# Mutating an antibody Fv against a DUF4174 domain protein

The starting design is an antibody Fv that sits against a strand and a helical stretch of its target, a DUF4174 domain-containing protein from Bacteriovoracales.

Target sequence: MNSVILFSFLISGMLFSGEFRVIQCDETYHNLQSKVLKKNKFLAKDLKLQLQLKKEIQGCQLIGLDGGVKASSKKIFKLETLEALINSMPMRQAELREQGQNN

Starting design: VH: EVQLQQSGPGLVKPSQTLSLTCAISGDSIISKKFTLNWIRQSPSRGLEWLGRTLFLDVWFNDYAVSVKSRITINPDTSKNQFSLQLNSVTPEDTAVYYCARGPLPGFRGGHVSNGDVWGQGTMVTVSS VL: QAVVTQPASVSGSPGQSITISCTGTSSDVGSYGFISWYQQHPGKAPKLIIYEVKKRPSGISYRFSGSKSGNTASLTISGLQAEDEANYYCSSYGSGMSFGGGTKVTVL

This is the structural model for those sequences.
Amino acid sequence: MNSVILFSFLISGMLFSGEFRVIQCDETYHNLQSKVLKKNKFLAKDLKLQLQLKKEIQGCQLIGLDGGVKASSKKIFKLETLEALINSMPMRQAELREQGQNN
Amino acid sequence: EVQLQQSGPGLVKPSQTLSLTCAISGDSIISKKFTLNWIRQSPSRGLEWLGRTLFLDVWFNDYAVSVKSRITINPDTSKNQFSLQLNSVTPEDTAVYYCARGPLPGFRGGHVSNGDVWGQGTMVTVSS
Amino acid sequence: QAVVTQPASVSGSPGQSITISCTGTSSDVGSYGFISWYQQHPGKAPKLIIYEVKKRPSGISYRFSGSKSGNTASLTISGLQAEDEANYYCSSYGSGMSFGGGTKVTVL
């Protein structure tokens, strides 16, 4: 249930780079992070966020479109923090400009 | 007035770690208004953005693909500084290294740039 | 290879106008890219002169203007002066953050 909205359809054969930004969380925080993203499902989809379980880490980390670790948290990320971090990225700014040009 | 002052050694041996520090005065590195960048310049590659860090409740890092396996940018909030560490250097890492402050994209209507305030530069030579 | 491409050099006489190009893809320059321009005199750090294609920071002369058409951004320096002799770099904030190879401006 919780993962359905956060799972965008993966295009067959696509590498993770250039398609989705990924939040990886340990077992302790995965469900809590899912609940945070559900508070604004539209924003989570617009930011191209996908949530994954990663048992090897403590807390959560944000993976950018280039596959690099962009931020780490000892617990979860707040949605407003995710928005601000992602809005700092060049490709996100290009996405926002495209949206503004249609308005 | 915001100013950036760099420090660090100008000579590093191959295979060692290059370390530089940038001190900021006139504003806080946790103010949530700025990105903190490292950029280098060499005759062979010109200006090359290496990476950045910024604070938005957590520290965010973004590194150039060409160096992301070797680079670390670390803030030090107690000293209002941020550092560059570049591991396993070769002579091709010889360059003038700059720190630079850029605006946070989307703040105040989308001002974007790599650096509106720059440090003075540090010439780093990688040689035996 | 550079994500954006600039000519290696441009020259002009005092009082003339010159234009420096910065060409890339739709993502890096065209519809979705943000372009900045930097001036660098010998031995000095780069100085931001244009951001978001055509905006000037406070303190930058109106002689510097920026524009974009298709996948090419341009920096125009009007009323060329001896002090304008420097290297000029475009920077793309598009698919990533990158600099062009730079253009040496010579004032004849």

All structures and outcomes here are computed, with each effect judged by comparing predicted interfaces and none measured. Numbering runs sequentially along each chain. Binder residues are marked VH or VL, and unmarked residues are the target's.

In CDR-H2, VH Leu56, VH Val58 and VH Phe60 cover a largely nonpolar patch around Leu85. VH Asp57 hydrogen-bonds to Thr81 and VH Arg52 to the backbone of Ser88. Lys70 forms a backbone hydrogen bond with VH Asn61 and a salt bridge with VH Asp62. VL Tyr93 also bonds to the Ser88 backbone and rests on Pro90, while CDR-L1 reaches Arg97 and its neighbors.

Each candidate is compared with the template, the best design up to that point.

## VH L56H, VH H111I and VL G33N

What happens when the starting design takes these mutations?

Result: Predicted affinity is higher, and this candidate becomes the template. VH Ile111 packs against Gln93, where histidine had no steady contact. VH His56 keeps the leucine's contact with Ala84 but gives up Leu85, and VL Asn33, like the glycine, only grazes Arg97. The added CDR-H3 packing may explain the gain, though no mutation is tested alone.

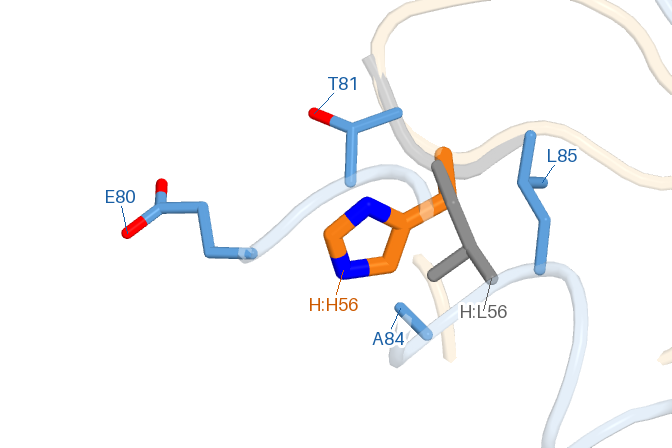
VH L56H is shown near Thr81, Ala84 and Leu85, with the old side chain gray, the new one orange and target residues blue. Throughout, dashed lines are the polar contacts of just the one model drawn; the text follows the consensus of the predictions, so the two can differ.

## VH F60W, VL Y32W and VL F34L

How do two tryptophans and a leucine fare?

Result: Predicted binding is far weaker, and no reliable pose emerges. In the template, VH Phe60 lies against Lys70, Leu85 and Met89, where tryptophan may be too bulky. VL Phe34 offers Gln93 and Arg97 a flat ring that leucine lacks. VL Tyr32 has no steady contact to lose.

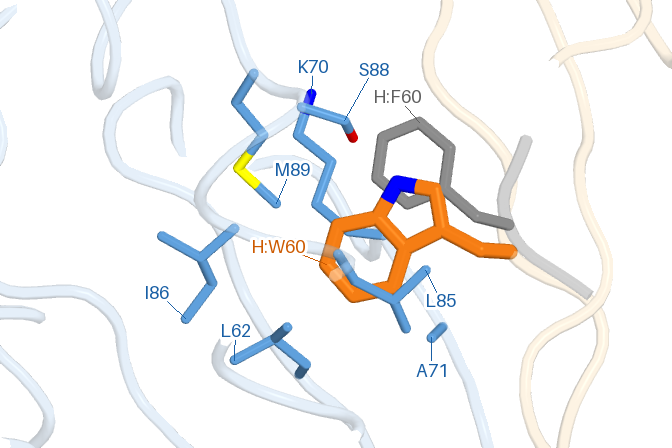
VH F60W is shown with Lys70, Leu85, Ser88 and Met89.

## VH V58I, VH F60I, VH F107Y and VL Y93R

What follows from changing CDR-H2 and both CDR3 loops together?

Result: Predicted affinity is much lower, with the placement uncertain. The candidate removes the ring of VH Phe60 and that of VL Tyr93, which covers Pro90 and bonds to Ser88. Either loss could be costly. VH Val58 packs on Ser73 in the template, while VH Phe107 makes no lasting contact.

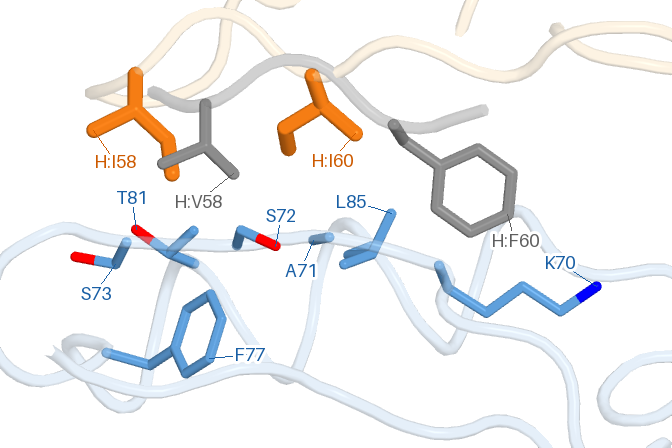
VH F60I and VH V58I appear with Lys70, Ser73, Phe77 and Leu85.

## VH L54M, VH D57V and VL Y32K

What do methionine, valine and lysine do at these positions?

Result: The candidate has far weaker predicted binding and no dependable pose. Valine removes the repulsion expected between VH Asp57 and nearby Glu80, but its side chain cannot hydrogen-bond to Thr81. That looks like the larger sacrifice, since VH Leu54 only brushes Leu85 and Ser88 and VL Tyr32 is unengaged.

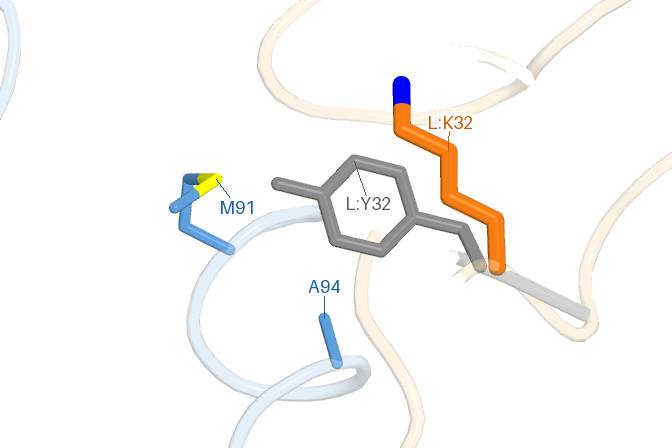
VL Y32K, laid onto the template's pose, is shown with Met91 and Ala94.

## VH D57T, VH W59Y, VH G109S and VL Y32K

How does this set, with a hydroxyl at VH 57, compare?

Result: Predicted affinity is far lower, and the complex cannot be modelled with confidence. Threonine can hydrogen-bond but may not reach Thr81 as aspartate does. In the template, VH Trp59 skims the strand from Lys70 to Ser72, and VH Gly109 skims Gln93. VL Y32K recurs from the previous candidate, so it too is a suspect.

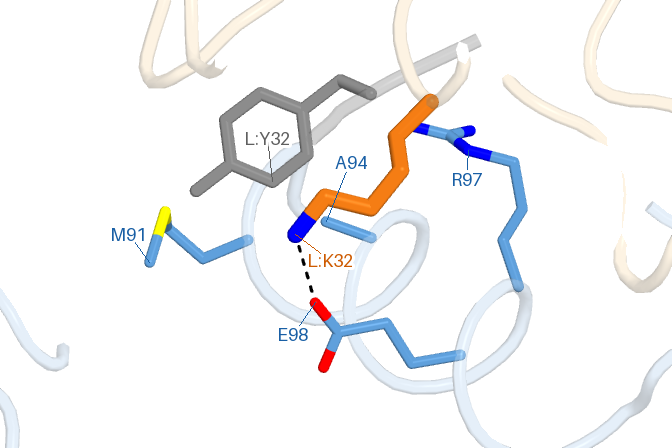
VL Y32K is shown with Ala94, Arg97 and Glu98.

## VH R52Y, VH D57S, VL E52Y and VL G94V

What is the effect of replacing three charged residues and a glycine?

Result: Much weaker binding is predicted, without a settled pose. The mutations replace both VH Arg52, which bonds to the Ser88 backbone, and VH Asp57, which bonds to Thr81. Valine may also crowd Pro90, which VL Gly94 just touches. VL Glu52 has no steady partner on the target.

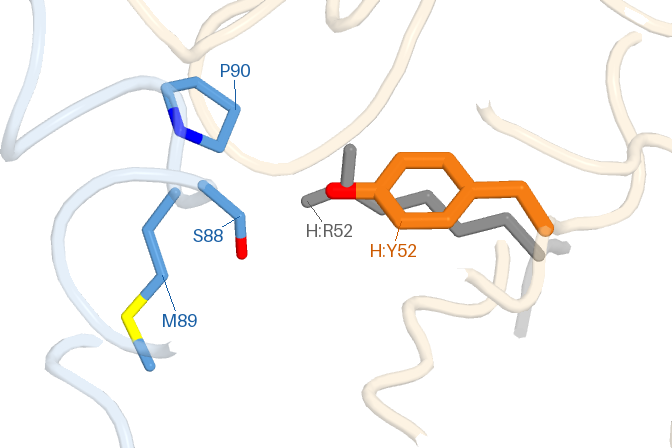
VH R52Y, overlaid on the template's pose, is shown with Ser88, Met89 and Pro90.

## VH L54H, VH D57H and VL N33R

What do two histidines and an arginine bring?

Result: Predicted affinity is much lower, and the docking is unclear. Histidine changes the shape and charge of Thr81's partner at VH 57 and puts a polar ring by Leu85 at VH 54. VL Asn33 lies at the edge of Arg97, so arginine there could bring like charges together.

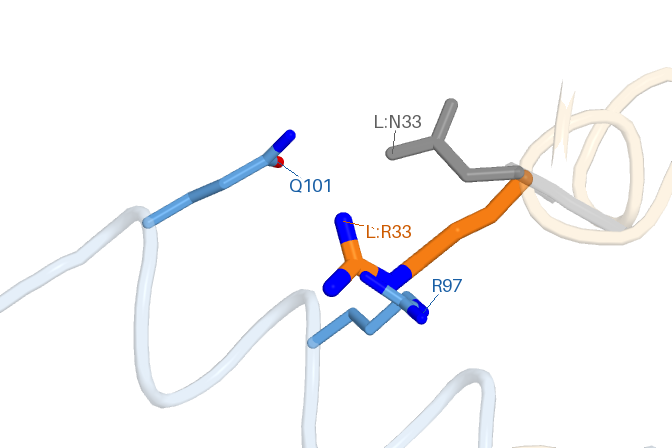
VL N33R, placed on the template's pose, appears with Arg97 and Gln101.

## VH D57E, VL N33M and VL F34Y

How does the design respond to a longer acid and two CDR-L1 mutations?

Result: Binding is predicted to be far weaker, with no trustworthy pose. Glutamate keeps the charge of VH Asp57, but its extra length may misalign the Thr81 bond or approach Glu80. The VL mutations alter a light touch on Arg97 and add a hydroxyl to the ring against Gln93 and Arg97. Their share is unknown.

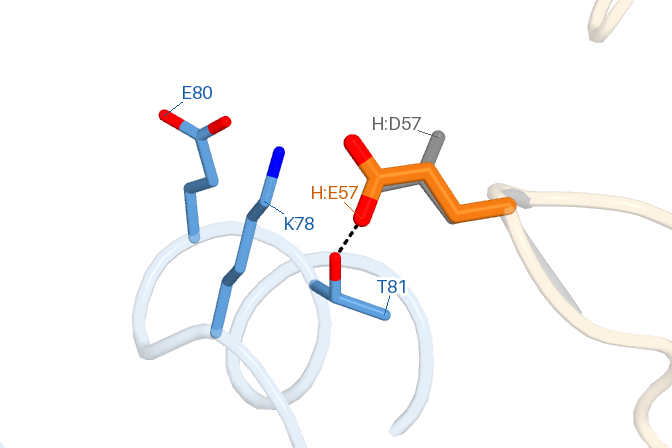
VH D57E is shown with Lys78, Glu80 and Thr81.

## VH F60D, VH G109L and VL G94S

What comes of swapping a ring for an acid and replacing two glycines?

Result: Predicted affinity is far lower, and no clear binding mode appears. Aspartate might pair with Lys70, but it cannot cover Leu85 and Met89 as VH Phe60 does, and burying a charge there is probably costly. VH Gly109 and VL Gly94 make only glancing contact, with Gln93 and Pro90 respectively.

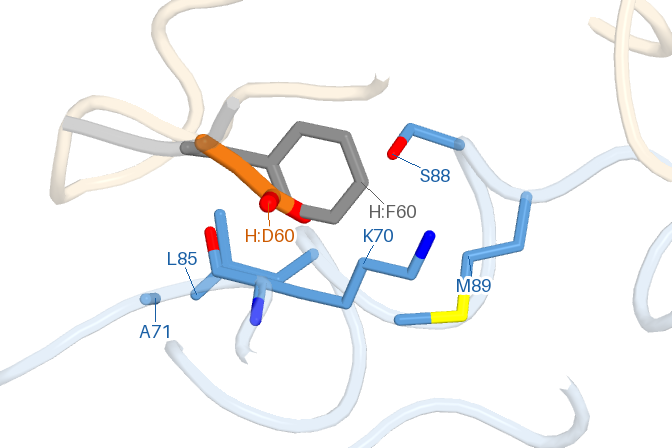
VH F60D, laid onto the template's pose, is shown with Lys70, Leu85 and Met89.

## VH L54Y, VH F60D and VL Y93M

How does VH F60D fare with different companions?

Result: Predicted binding is again much weaker, and the pose is unresolved. Besides the ring at VH 60, the design loses the VL Tyr93 hydroxyl, and methionine is a poor substitute for bonding to Ser88. These changes obscure whatever tyrosine does at VH 54, beside Leu85 and Ser88.

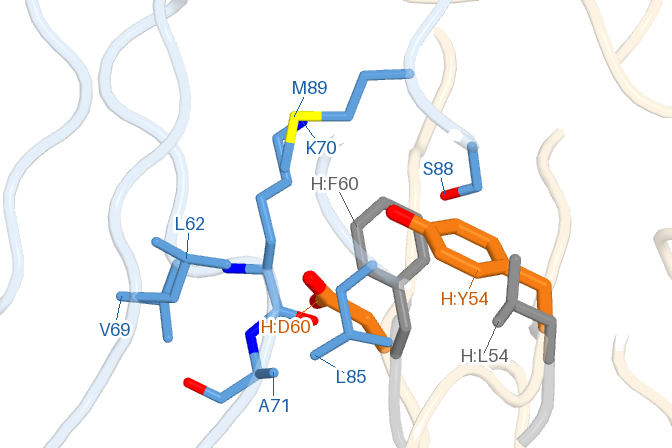
VH F60D and VH L54Y, overlaid on the template's pose, appear with Lys70, Leu85, Ser88 and Met89.

## VH L54F, VL Y32S and VL G94A

What about phenylalanine in CDR-H2 with two small VL residues?

Result: Predicted binding is stronger, making this the new template. VH Phe54 packs against Leu85 and Ser88, which leucine only brushed, and VH His56 gains contact with Thr81. VL Ser32 now grazes Arg97, while VL Ala94 keeps the faint contact with Pro90. Fuller coverage of the helix by a broad nonpolar ring is the likeliest explanation.

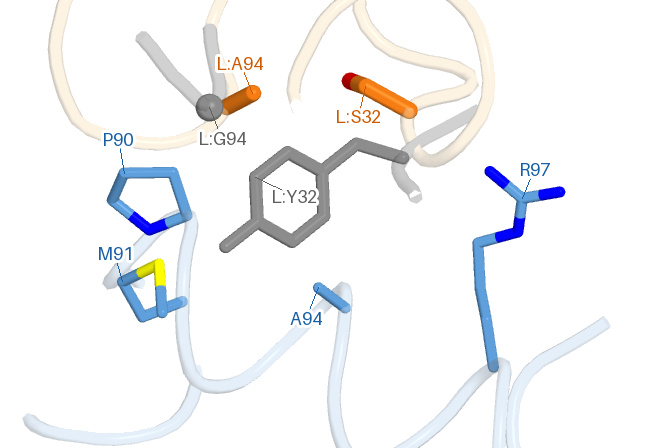
VL Y32S and VL G94A are shown with Pro90, Ala94 and Arg97.

## VH V58T, VH N61Q, VH G110T and VL A94I

How does the new template take these substitutions?

Result: Its predicted affinity is far lower with them, and the pose is in doubt. VH Val58 lightly touches the strand around Ser72 as well as Phe77, Thr81 and Leu85, a setting that may disfavor a hydroxyl. Isoleucine at VL 94 could crowd Pro90. VH Asn61 bonds to Lys70 through its backbone, which glutamine could also do, and VH Gly110 has no steady contact.

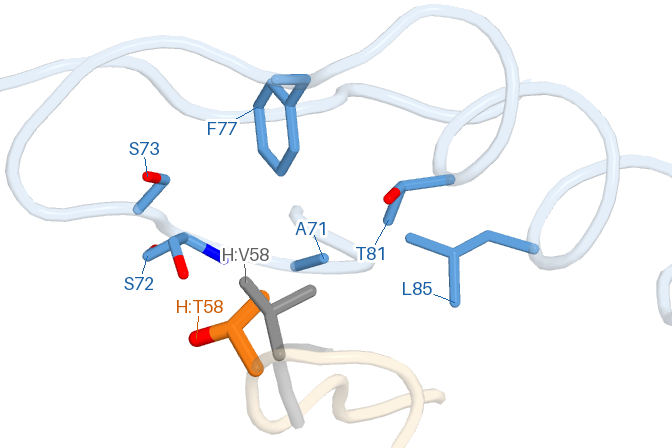
VH V58T, placed on the template's pose, is shown with Ser72, Phe77, Thr81 and Leu85.

## VH H56L, VH D57Y and VL Y93M

What if VH 56 returns to leucine alongside two other mutations?

Result: Far weaker binding is predicted, with no convincing placement. VH His56 packs on Thr81 and Ala84, but the starting design docks with leucine there, so suspicion falls more on the other mutations. Tyrosine is much bulkier than VH Asp57, which both bonds to and rests on Thr81, and VL Y93M takes the ring off Pro90.

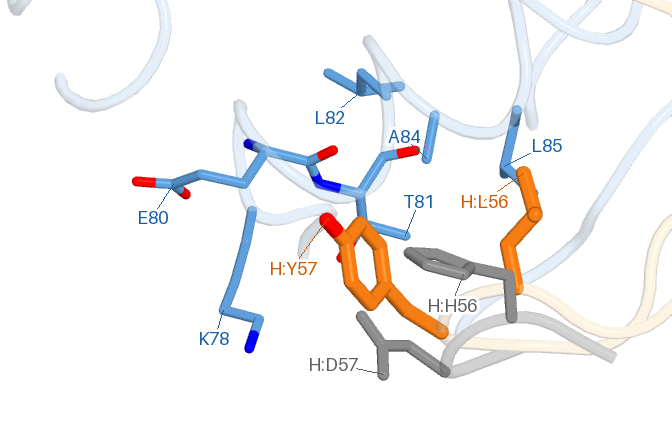
VH D57Y and VH H56L, laid onto the template's pose, appear with Glu80, Thr81 and Ala84.

## VH H56F, VH F60M and VL F34M

What do a phenylalanine and two methionines change?

Result: Predicted affinity is much lower, although the candidate still docks. VH Phe56 keeps Thr81 and Ala84, and VH Met60 keeps Lys70, Leu85 and Met89. VL Met34 loses the ring's contact with Gln93. That alone hardly explains so large a drop, and flexible methionine may fit the same VH 60 neighbors less well.

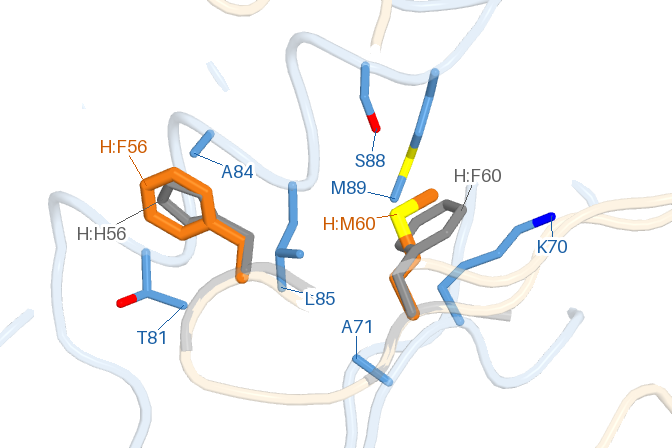
VH F60M and VH H56F are shown with Lys70, Thr81, Ala84, Leu85 and Met89.

## VH L36W, VH F54L and VL S31G

What does restoring leucine at VH 54 do in this combination?

Result: Predicted binding is weaker. Packing on Leu85 and Ser88 fades to a light touch, and VH His56 loses Thr81, reversing the changes seen with VH L54F. VL Gly31 preserves the backbone hydrogen bond to Arg97, and neither residue at VH 36 holds a target contact. This supports a role for VH Phe54 without isolating it.

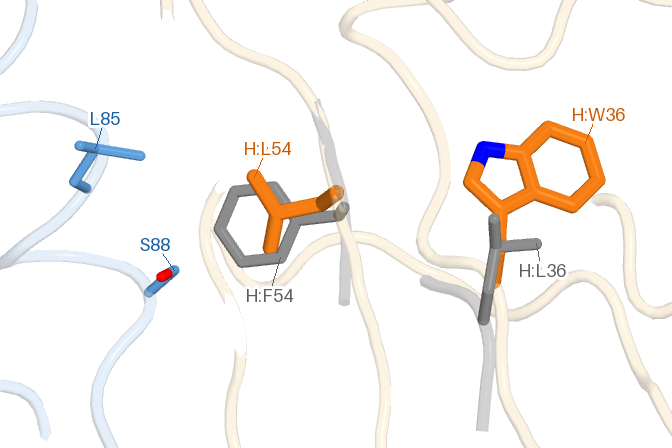
VH F54L and VH L36W are shown with Leu85 and Ser88.

## VH V58L, VL S32L and VL F34R

How do two leucines and an arginine compare with the template?

Result: The predicted affinity is far lower, and no firm pose is found. Leucine may be too long for the space VH Val58 occupies between strand and helix. In CDR-L1, leucine adds bulk where VL Ser32 grazes Arg97, and arginine replaces the ring on Gln93 with a positive charge.

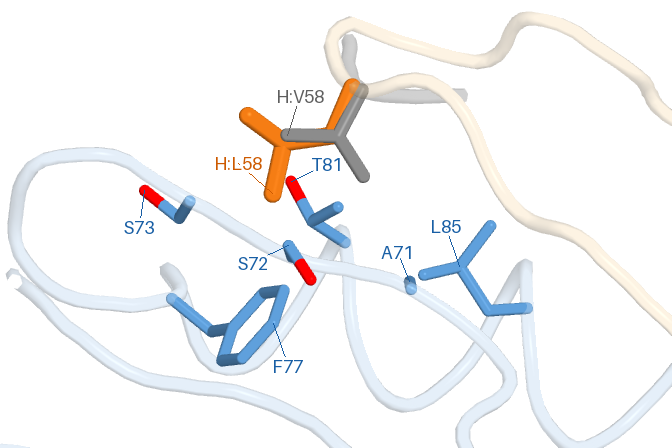
VH V58L, overlaid on the template's pose, appears with Ser73, Phe77, Thr81 and Leu85.

## VH D57N, VL S95E and VL G96R

What happens with an amide at VH 57 and two charges in CDR-L3?

Result: Predicted binding is much weaker, with the arrangement uncertain. Asparagine resembles VH Asp57 in shape, but its neutral amide may bond less well to Thr81. VL Ser95 and VL Gly96 both sit at the edge of Pro90, where long charged side chains could equally be the problem.

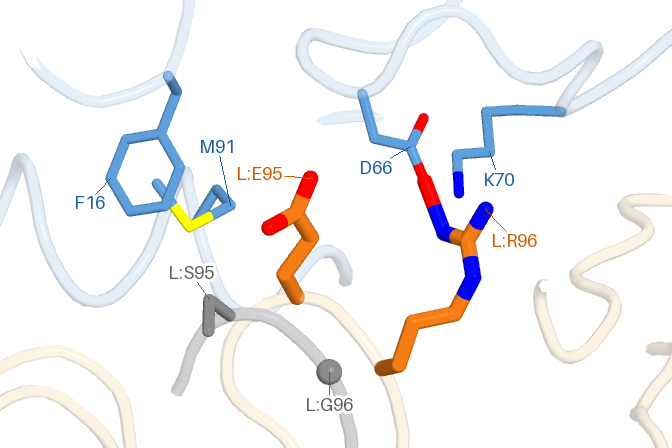
VL S95E and VL G96R are shown with Asp66, Lys70 and Met91.

## VH F34V, VH G106T, VH R108G and VL S95G

What do mutations at the margins of the interface do?

Result: Predicted affinity is higher, and the candidate becomes the template. VH R108G removes faint contacts with Gln101 and Asn102, while VL Gly95 still brushes Pro90 and now also Arg97. VH 34 and VH 106 have no steady contact before or after. These contacts do not explain the gain, which may come from loop shape.

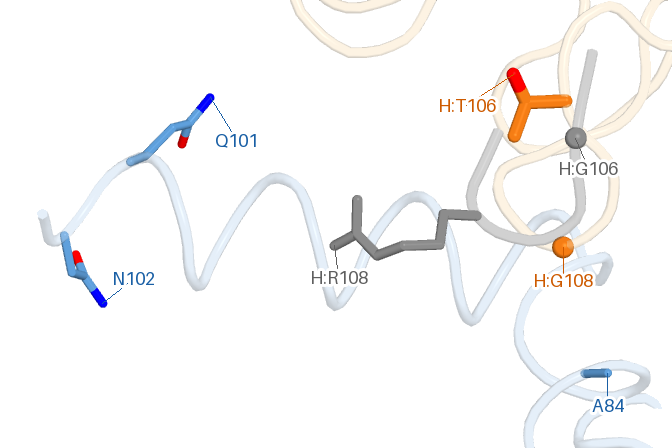
VH R108G and VH G106T are shown with Ala84, Gln101 and Asn102.

## What does this target want from a binder?

That last candidate is the best overall, with a confidently modelled interface and far stronger predicted binding than the starting design. It carries VH F34V, L54F, L56H, G106T, R108G and H111I, with VL Y32S, G33N, G94A and S95G.

Final design: VH: EVQLQQSGPGLVKPSQTLSLTCAISGDSIISKKVTLNWIRQSPSRGLEWLGRTFFHDVWFNDYAVSVKSRITINPDTSKNQFSLQLNSVTPEDTAVYYCARGPLPTFGGGIVSNGDVWGQGTMVTVSS VL: QAVVTQPASVSGSPGQSITISCTGTSSDVGSSNFISWYQQHPGKAPKLIIYEVKKRPSGISYRFSGSKSGNTASLTISGLQAEDEANYYCSSYAGGMSFGGGTKVTVL

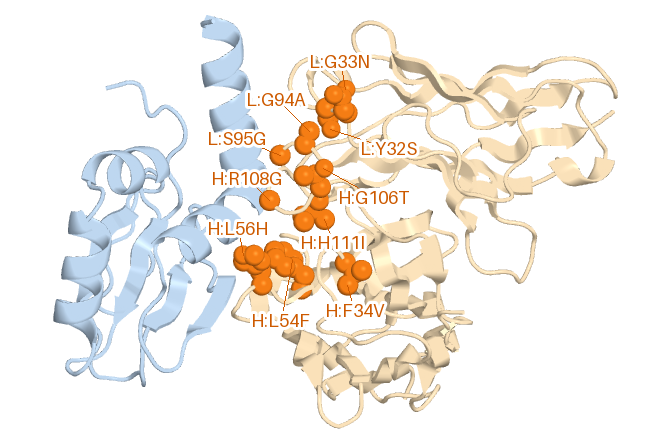
The final complex is shown with the target pale blue, the binder pale orange and side chains that differ from the start as orange spheres.

The predictions favor aromatic cover for the surface from Leu85 to Pro90: VH Phe54 on Leu85 and Ser88, VH Phe60 on Lys70, Leu85 and Met89, and VL Tyr93 on Pro90. Compact VH Val58 fits against Ser73 and Phe77, with VH His56 on Ala84.

Polar contacts surround this packing. VH Asp57 bonds to Thr81, VH Arg52 and VL Tyr93 to the Ser88 backbone, VH Lys68 to the Asp66 backbone, and VL Ser31 to Arg97. Lys70 is held by the backbone of VH Asn61 and the charge of VH Asp62.

The predictions argue against replacing VH Asp57, VH Val58, VH Phe60, VL Phe34 or VL Tyr93, even with similar residues, and against bulky or charged side chains at VL 94 to 96 beside Pro90. Because every candidate combines mutations, these preferences are inferred from recurring patterns. What the predictions favor is keeping the established contacts and filling out loose packing next to them.